The starting design was a 76-residue minibinder that laid two helices against a mostly helical patch of its target, a bacterial phage gp6-like head-tail connector protein.

Target sequence: MQDDLLLVMLKQDLEILHTAKDEYLTNLIKIAKEMIAREGITLGDDYEDQGIVVMYAAWMYRKRAAPDSAMPRMIRAALNNKLFSQKATVTTDV

Starting binder sequence: PSKEQKRINLKAYELYKKQQVISSYASDSLQDEYENQAGEFLMAIVEGKSPKKLAKLYNKLKKIFLRMLAAYEAAQ

Predicted starting complex, target first:
């Protein structure tokens, strides 16, 4: 999953048109990937997975300005759907 | 994971798929309650909790689903 693409998507979501925060936003993307992995989720490179990382990082960015904000249900549901699907499709090892 | 843990997880996944069909008829509060409980169940799966613990969490999830189902049926 390319961080360059994710940064473009994240900036579009946050409506940031300049480059002043690019390093910070790239770090948020890396942290979002780590937090998602801590929940046991393995992400691929499809658009759904890219969108999950971007939504998570965007929430982290906005949470700085509103520290009491809970994780939006849309993000929680996306993570739950991915993990349910991942765990339910895991079968016996060969 | 044990056979029983896998069985409980499959039941929860089936329940999750069913709730997706009807969730829009439930209030935002009820939809939040379901997703939060689902997260707790999934964390227990990841942590390898006993089948007894998983079954307890599954039953909590099913109770929330039944409340969602009642909202769906009332809207028909």
């Amino acid at each position: 999953m390319q961080d360059d693409l994710l940064l473009v998507m994240l900036k579009q979501d946050l409506e940031i048109l300049h480059t002043a925060k690019d390093e910070y936003l790239t770090n948020l993307i890396k942290i979002a990937k780590e937090m998602i992995a801590r929940e046991g989720i393995t992400l691929g490179d499809d658009y759904e997975d890219q969108g999950i990382v971007v939504m998570y990082a965007a929430w982290m960015y906005r949470k700085r300005a509103a520290p009491d904000s809970a994780m939006p249900r849309m993000i929680r549901a996306a993570l739950n759907n991915k993990l349910f699907s991942q765990k339910a499709t895991v079968t016996t090892d060969v | 994971p044990s056979k029983e843990q896998k069985r409980i997880n499959l039941k929860a996944y089936e329940l999750y798929k069913k709730q997706q069909v009807i969730s829009s008829y439930a209030s935002d509060s009820l939809q939040d309650e379901y997703e939060n409980q689902a997260g707790e169940f999934l964390m227990a799966i990841v942590e390898g909790k006993s089948p007894k613990k998983l079954a307890k969490l599954y039953n909590k999830l099913k109770k929330i689903f039944l409340r969602m189902l009642a909202a769906y049926e009332a809207a028909q």

The binder's Ala12, Tyr13 and Tyr16 on helix 1 joined Phe41 and Leu42 on helix 2 around the target's Phe84. Earlier in helix 2, Asp28, Gln31, Asp32 and Glu35 gathered around the target's Arg73. All structures and binding effects described here were predicted by computation, and none was measured.

Each candidate made one substitution in the template, meaning the best binder up to that point.

## Candidate 1: Leu42Arg

Leu42Arg ranked far lower than the starting design. The leucine on helix 2 had rested against the target's Asn80, Leu83 and Phe84, whereas the variant had no reliable predicted placement. A long, charged side chain probably suited this largely hydrophobic spot poorly.

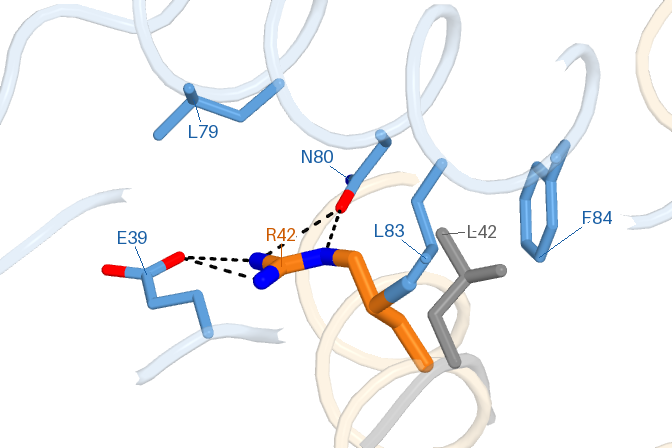
Leu42Arg is shown with the old side chain in gray, the new one in orange, and target residues including Asn80, Leu83 and Phe84 in blue. Here and below, any dashes link polar atoms that lie close in one sampled model; the discussion ignores those that don't recur across predictions.

## Candidate 2: Ala12Glu

On helix 1, Ala12Glu was computed to be strongly unfavorable. Alanine's methyl group had touched the ring of the target's Phe84. The new complex was too uncertain to interpret, but glutamate would plausibly crowd that ring and put a charge against a nonpolar surface.

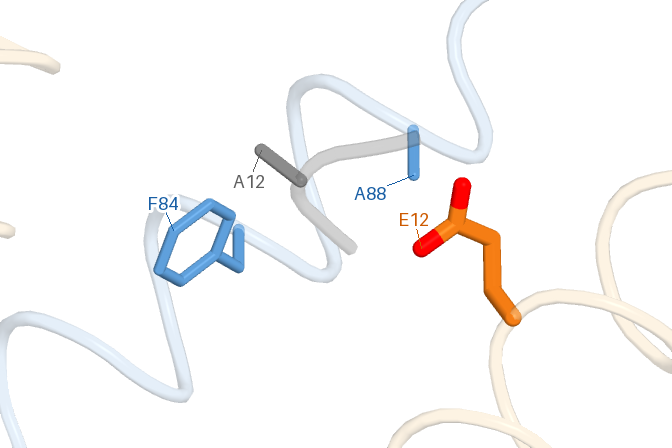
Ala12Glu is overlaid on the template's pose beside the target's Phe84 and Ala88.

## Candidate 3: Glu35Tyr

Glu35Tyr also ranked far lower. The glutamate had lain against the target's Arg73 and Ala77 and hydrogen-bonded to its Asn80. No dependable binding geometry emerged with tyrosine, whose rigid ring may have been too bulky to preserve that polar fit.

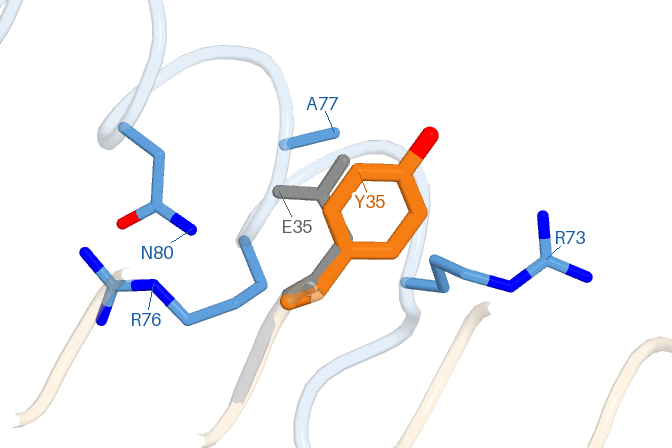
Glu35Tyr is superimposed on the template's pose near the target's Arg73, Arg76, Ala77 and Asn80.

## Candidate 4: Tyr16Ile

The candidate carrying Tyr16Ile ranked much lower than the template. Tyrosine had reached from helix 1 to the target's Asn81 and Phe84, and the variant could not be placed with confidence. Isoleucine branches close to the backbone and has no polar group, either of which might have hurt beside an asparagine.

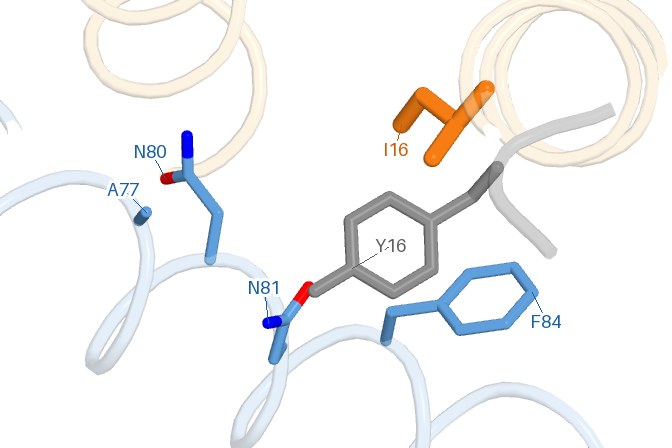
Tyr16Ile appears with the target's Ala77, Asn80, Asn81 and Phe84.

## Candidate 5: Leu42Phe

Leu42Phe was computed to be highly unfavorable. Leucine's fit against the target's Asn80, Leu83 and Phe84 gave way to an uncertain arrangement. Since phenylalanine is also hydrophobic, the site probably depended on leucine's size and shape as well as its nonpolar character.

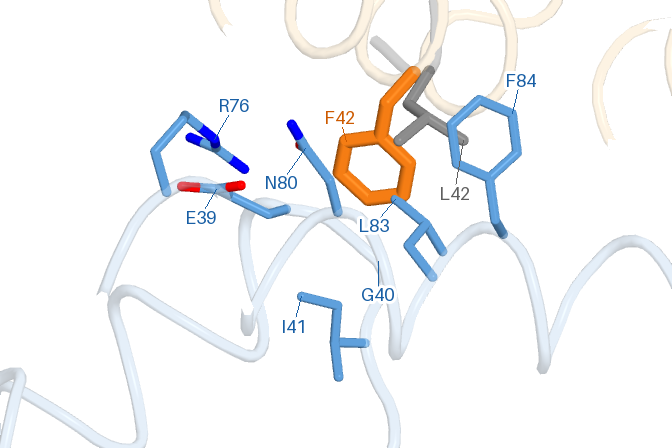
Leu42Phe is laid onto the template's pose among target residues including Glu39, Asn80, Leu83 and Phe84.

## Candidate 6: Asp32Glu

Asp32Glu, on helix 2, ranked lower. Aspartate had formed a salt bridge with the target's Arg73, while the glutamate version gave no trustworthy complex. The charge was unchanged, which suggests that one extra methylene group was enough to misplace the carboxylate.

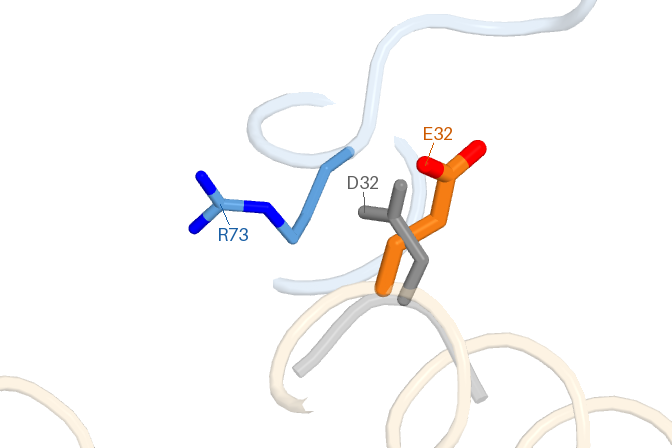
Asp32Glu is shown next to the target's Arg73.

## Candidate 7: Gln31Asp

One position earlier, Gln31Asp was computed to be unfavorable. Glutamine had both leaned on the target's Arg73 and hydrogen-bonded to it, and the binder's position became uncertain after the change. Although an acid can pair with arginine, aspartate may have been too short, or too close to the binder's other acids.

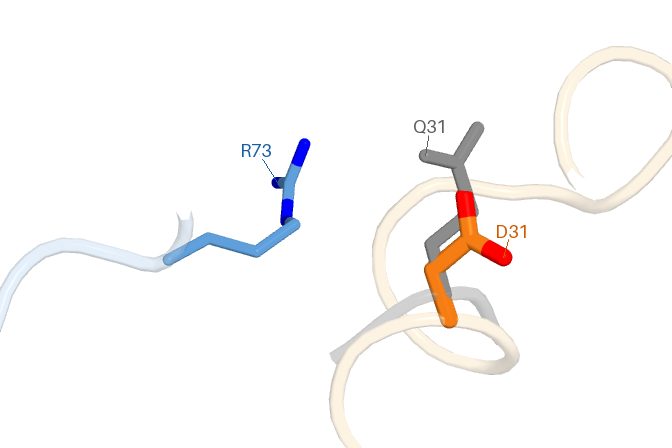
Gln31Asp is drawn with the target's Arg73.

## Candidate 8: Gln31Trp

Gln31Trp ranked far lower, so the starting design remained the template. No convincing arrangement replaced glutamine's hydrogen bond and close contact with the target's Arg73. Tryptophan can stack on arginine, but both substitutions here pointed toward a preference for a flexible, neutral side chain of moderate size.

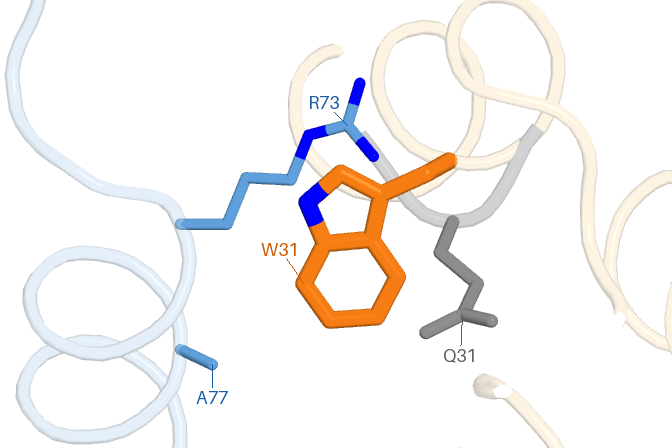
Gln31Trp appears beside the target's Arg73 and Ala77.

## Candidate 9: Met43Gln

Met43Gln ranked higher and was carried forward. Methionine on helix 2 had simply touched Glu39 in a target loop. Glutamine kept that contact and added a hydrogen bond to the same residue's backbone, which may explain the gain. Elsewhere, the binder's Leu10 lost contact with the target's Ala88.

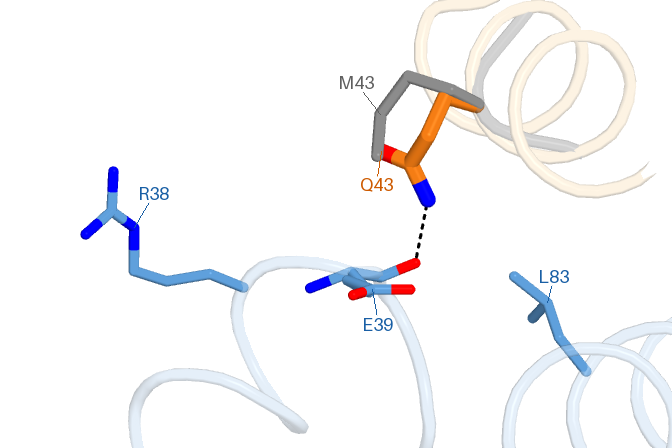
Met43Gln is shown with the target's Arg38, Glu39 and Leu83.

## Candidate 10: Glu35Gln

Glu35Gln was computed to be favorable and joined Met43Gln in the template. Glutamine retained the hydrogen bonding to the target's Asn80 and the contacts with its Arg73 and Ala77. It gave up a contact that glutamate had made with target Arg76 in the preceding template, and the binder's Gln31 lost its hydrogen bond to target Arg73. These losses do not explain the gain, but the position evidently needed no negative charge.

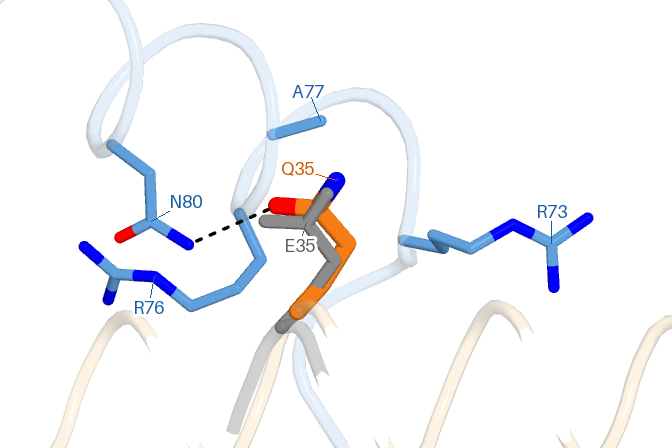
Glu35Gln is pictured among the target's Arg73, Arg76, Ala77 and Asn80.

## Candidate 11: Leu42Arg

Tried on the Met43Gln/Glu35Gln template, Leu42Arg again ranked far lower. Leucine had still been nestled against the target's Asn80, Leu83 and Phe84, and arginine again left the complex poorly defined. The substitutions elsewhere had apparently made this spot no more tolerant.

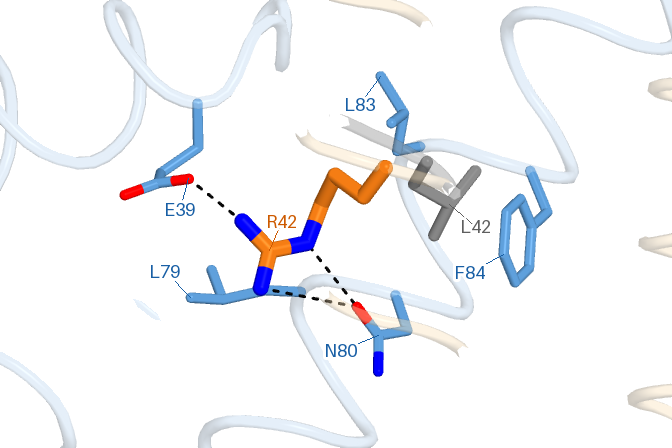
Leu42Arg is drawn near the target's Glu39, Leu79, Asn80, Leu83 and Phe84.

## Candidate 12: Tyr16Trp

Tyr16Trp ranked lower. In this template, tyrosine had hydrogen-bonded to the backbone of the target's Ala77 and touched its Asn80, Asn81 and Phe84. Tryptophan kept the last two contacts and hydrogen-bonded to target Asn81 instead. The binder's Val46 reached target Glu39, but its Phe41 parted from target Phe84, hinting that the larger ring disturbed the hydrophobic cluster.

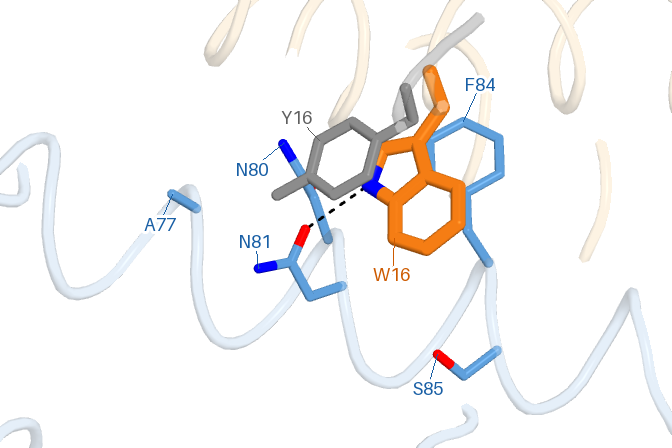
Tyr16Trp is shown with target residues including Ala77, Asn81 and Phe84.

## Candidate 13: Gln35Tyr

Gln35Tyr was computed to be strongly unfavorable. Glutamine had hydrogen-bonded to the target's Asn80 while resting on its Arg73 and Ala77, and the variant had no credible docked position. Tyrosine had now fared badly in place of both the acid and the amide, making its shape a likely cause.

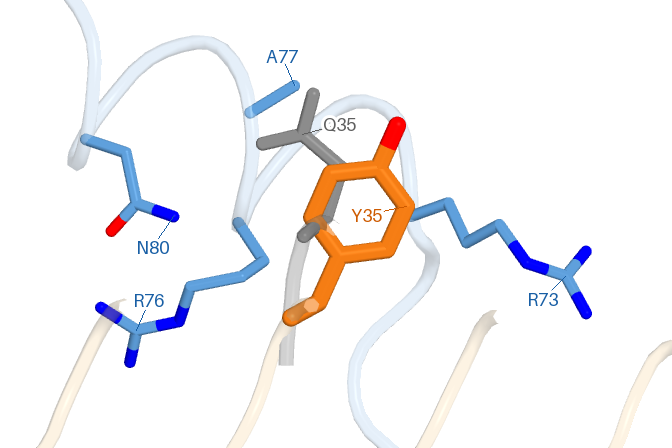
Gln35Tyr appears alongside the target's Arg73, Arg76, Ala77 and Asn80.

## Candidate 14: Asp28Val

With Asp28Val, the design ranked far lower. Aspartate had held the target's Arg73 through a salt bridge and a hydrogen bond involving the backbone, whereas valine only grazed it. The binder's Gln31 recovered its hydrogen bond to that arginine, but this apparently could not replace the charge pairing.

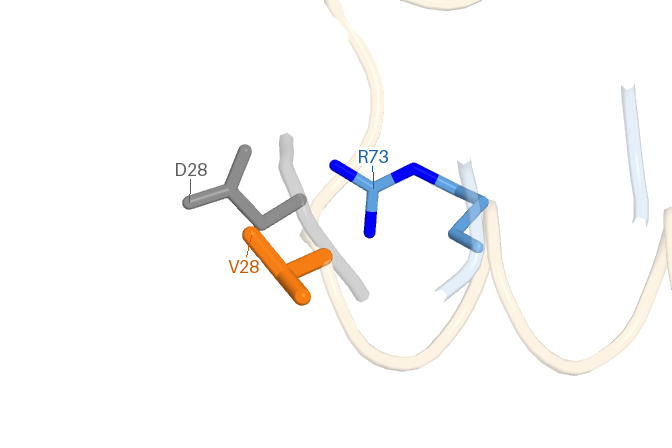
Asp28Val is pictured beside the target's Arg73.

## Candidate 15: Ile45Tyr

Ile45Tyr, farther along helix 2, ranked higher and entered the template. Both side chains lay against the target's Lys87, and the binder's Gln31 regained its hydrogen bond to target Arg73. An aromatic ring may offer lysine's long side chain a broader surface, though the contacts alone did not settle the reason.

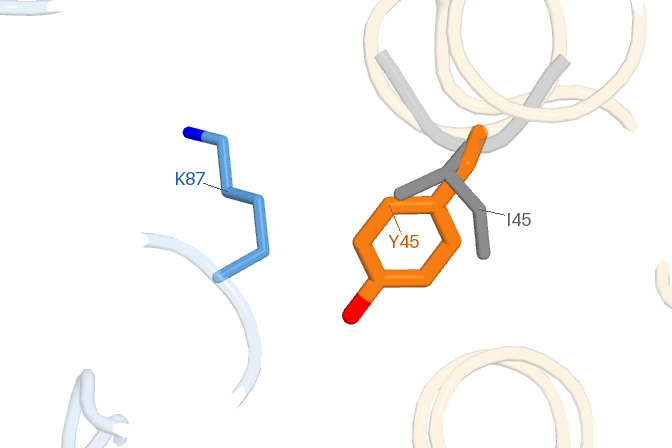
Ile45Tyr is shown with the target's Lys87.

## Candidate 16: Tyr16Asn

Tyr16Asn was computed to be favorable and was kept. Asparagine gave up tyrosine's hydrogen bond to the target's Ala77 backbone and its packing against target Asn80 and Asn81, but hydrogen-bonded to Asn81 and still touched target Phe84. The binder's Asp32 lost some contact with target Arg73 while keeping its salt bridge. Because tryptophan had also bonded to Asn81, the advantage perhaps lay in making that bond with a compact side chain.

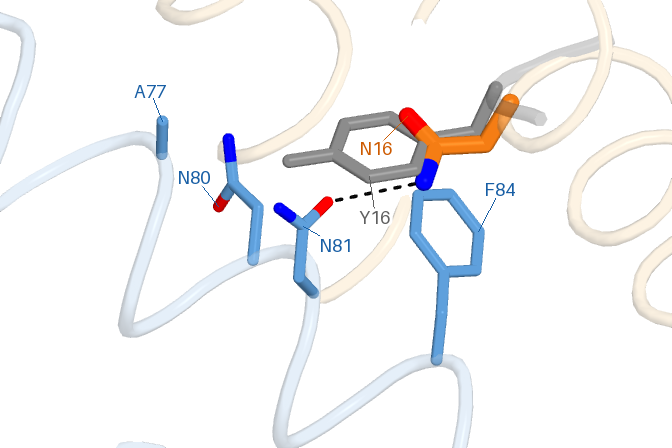
Tyr16Asn is drawn among the target's Ala77, Asn80, Asn81 and Phe84.

## The resulting design

The best design overall carried Tyr16Asn/Glu35Gln/Met43Gln/Ile45Tyr. It ranked far higher than the start, and its interface was predicted with confidence.

Final binder sequence: PSKEQKRINLKAYELNKKQQVISSYASDSLQDEYQNQAGEFLQAYVEGKSPKKLAKLYNKLKKIFLRMLAAYEAAQ

In this model, the binder's Gln20 also hydrogen-bonded to target Asn81, and its Leu10 again touched target Ala88. The binder's Gln43 was no longer among the contacting residues, so its lasting role was unclear.

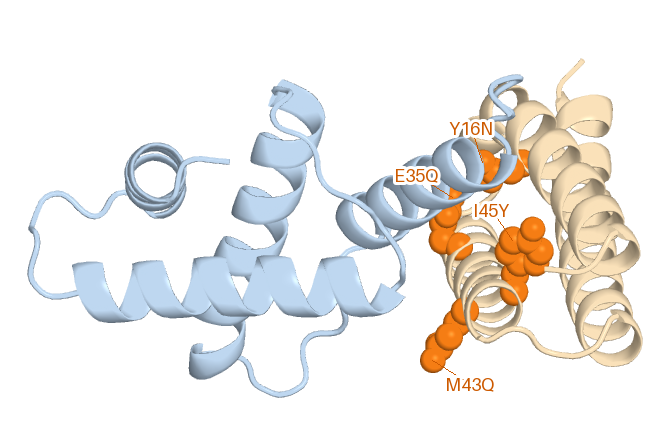
The whole final complex is shown with the target in pale blue, the binder in pale orange, and side chains that differ from the start as orange spheres.

## What this target wants

The predictions favor a closely fitted nonpolar surface around the target's Leu83 and Phe84, supplied here by the binder's Ala12, Tyr13, Phe41, Leu42 and Val46. Position 12 did better small and uncharged, and position 42 preferred leucine to either arginine or phenylalanine.

Around the target's Arg73, they favor aspartates at binder positions 28 and 32 and glutamine at 31. Neutral amides suited the target's asparagines, with binder Gln35 facing Asn80 and binder Asn16 facing Asn81. Tyrosine was preferred at binder position 45, against target Lys87, and glutamine outranked methionine at 43.

For predicted binding, the things to avoid are bulky rings at binder positions 31, 35 and 42, charge within the hydrophobic cluster, isoleucine or tryptophan at 16, and removing the acid at 28, lengthening it at 32 or adding one at 31.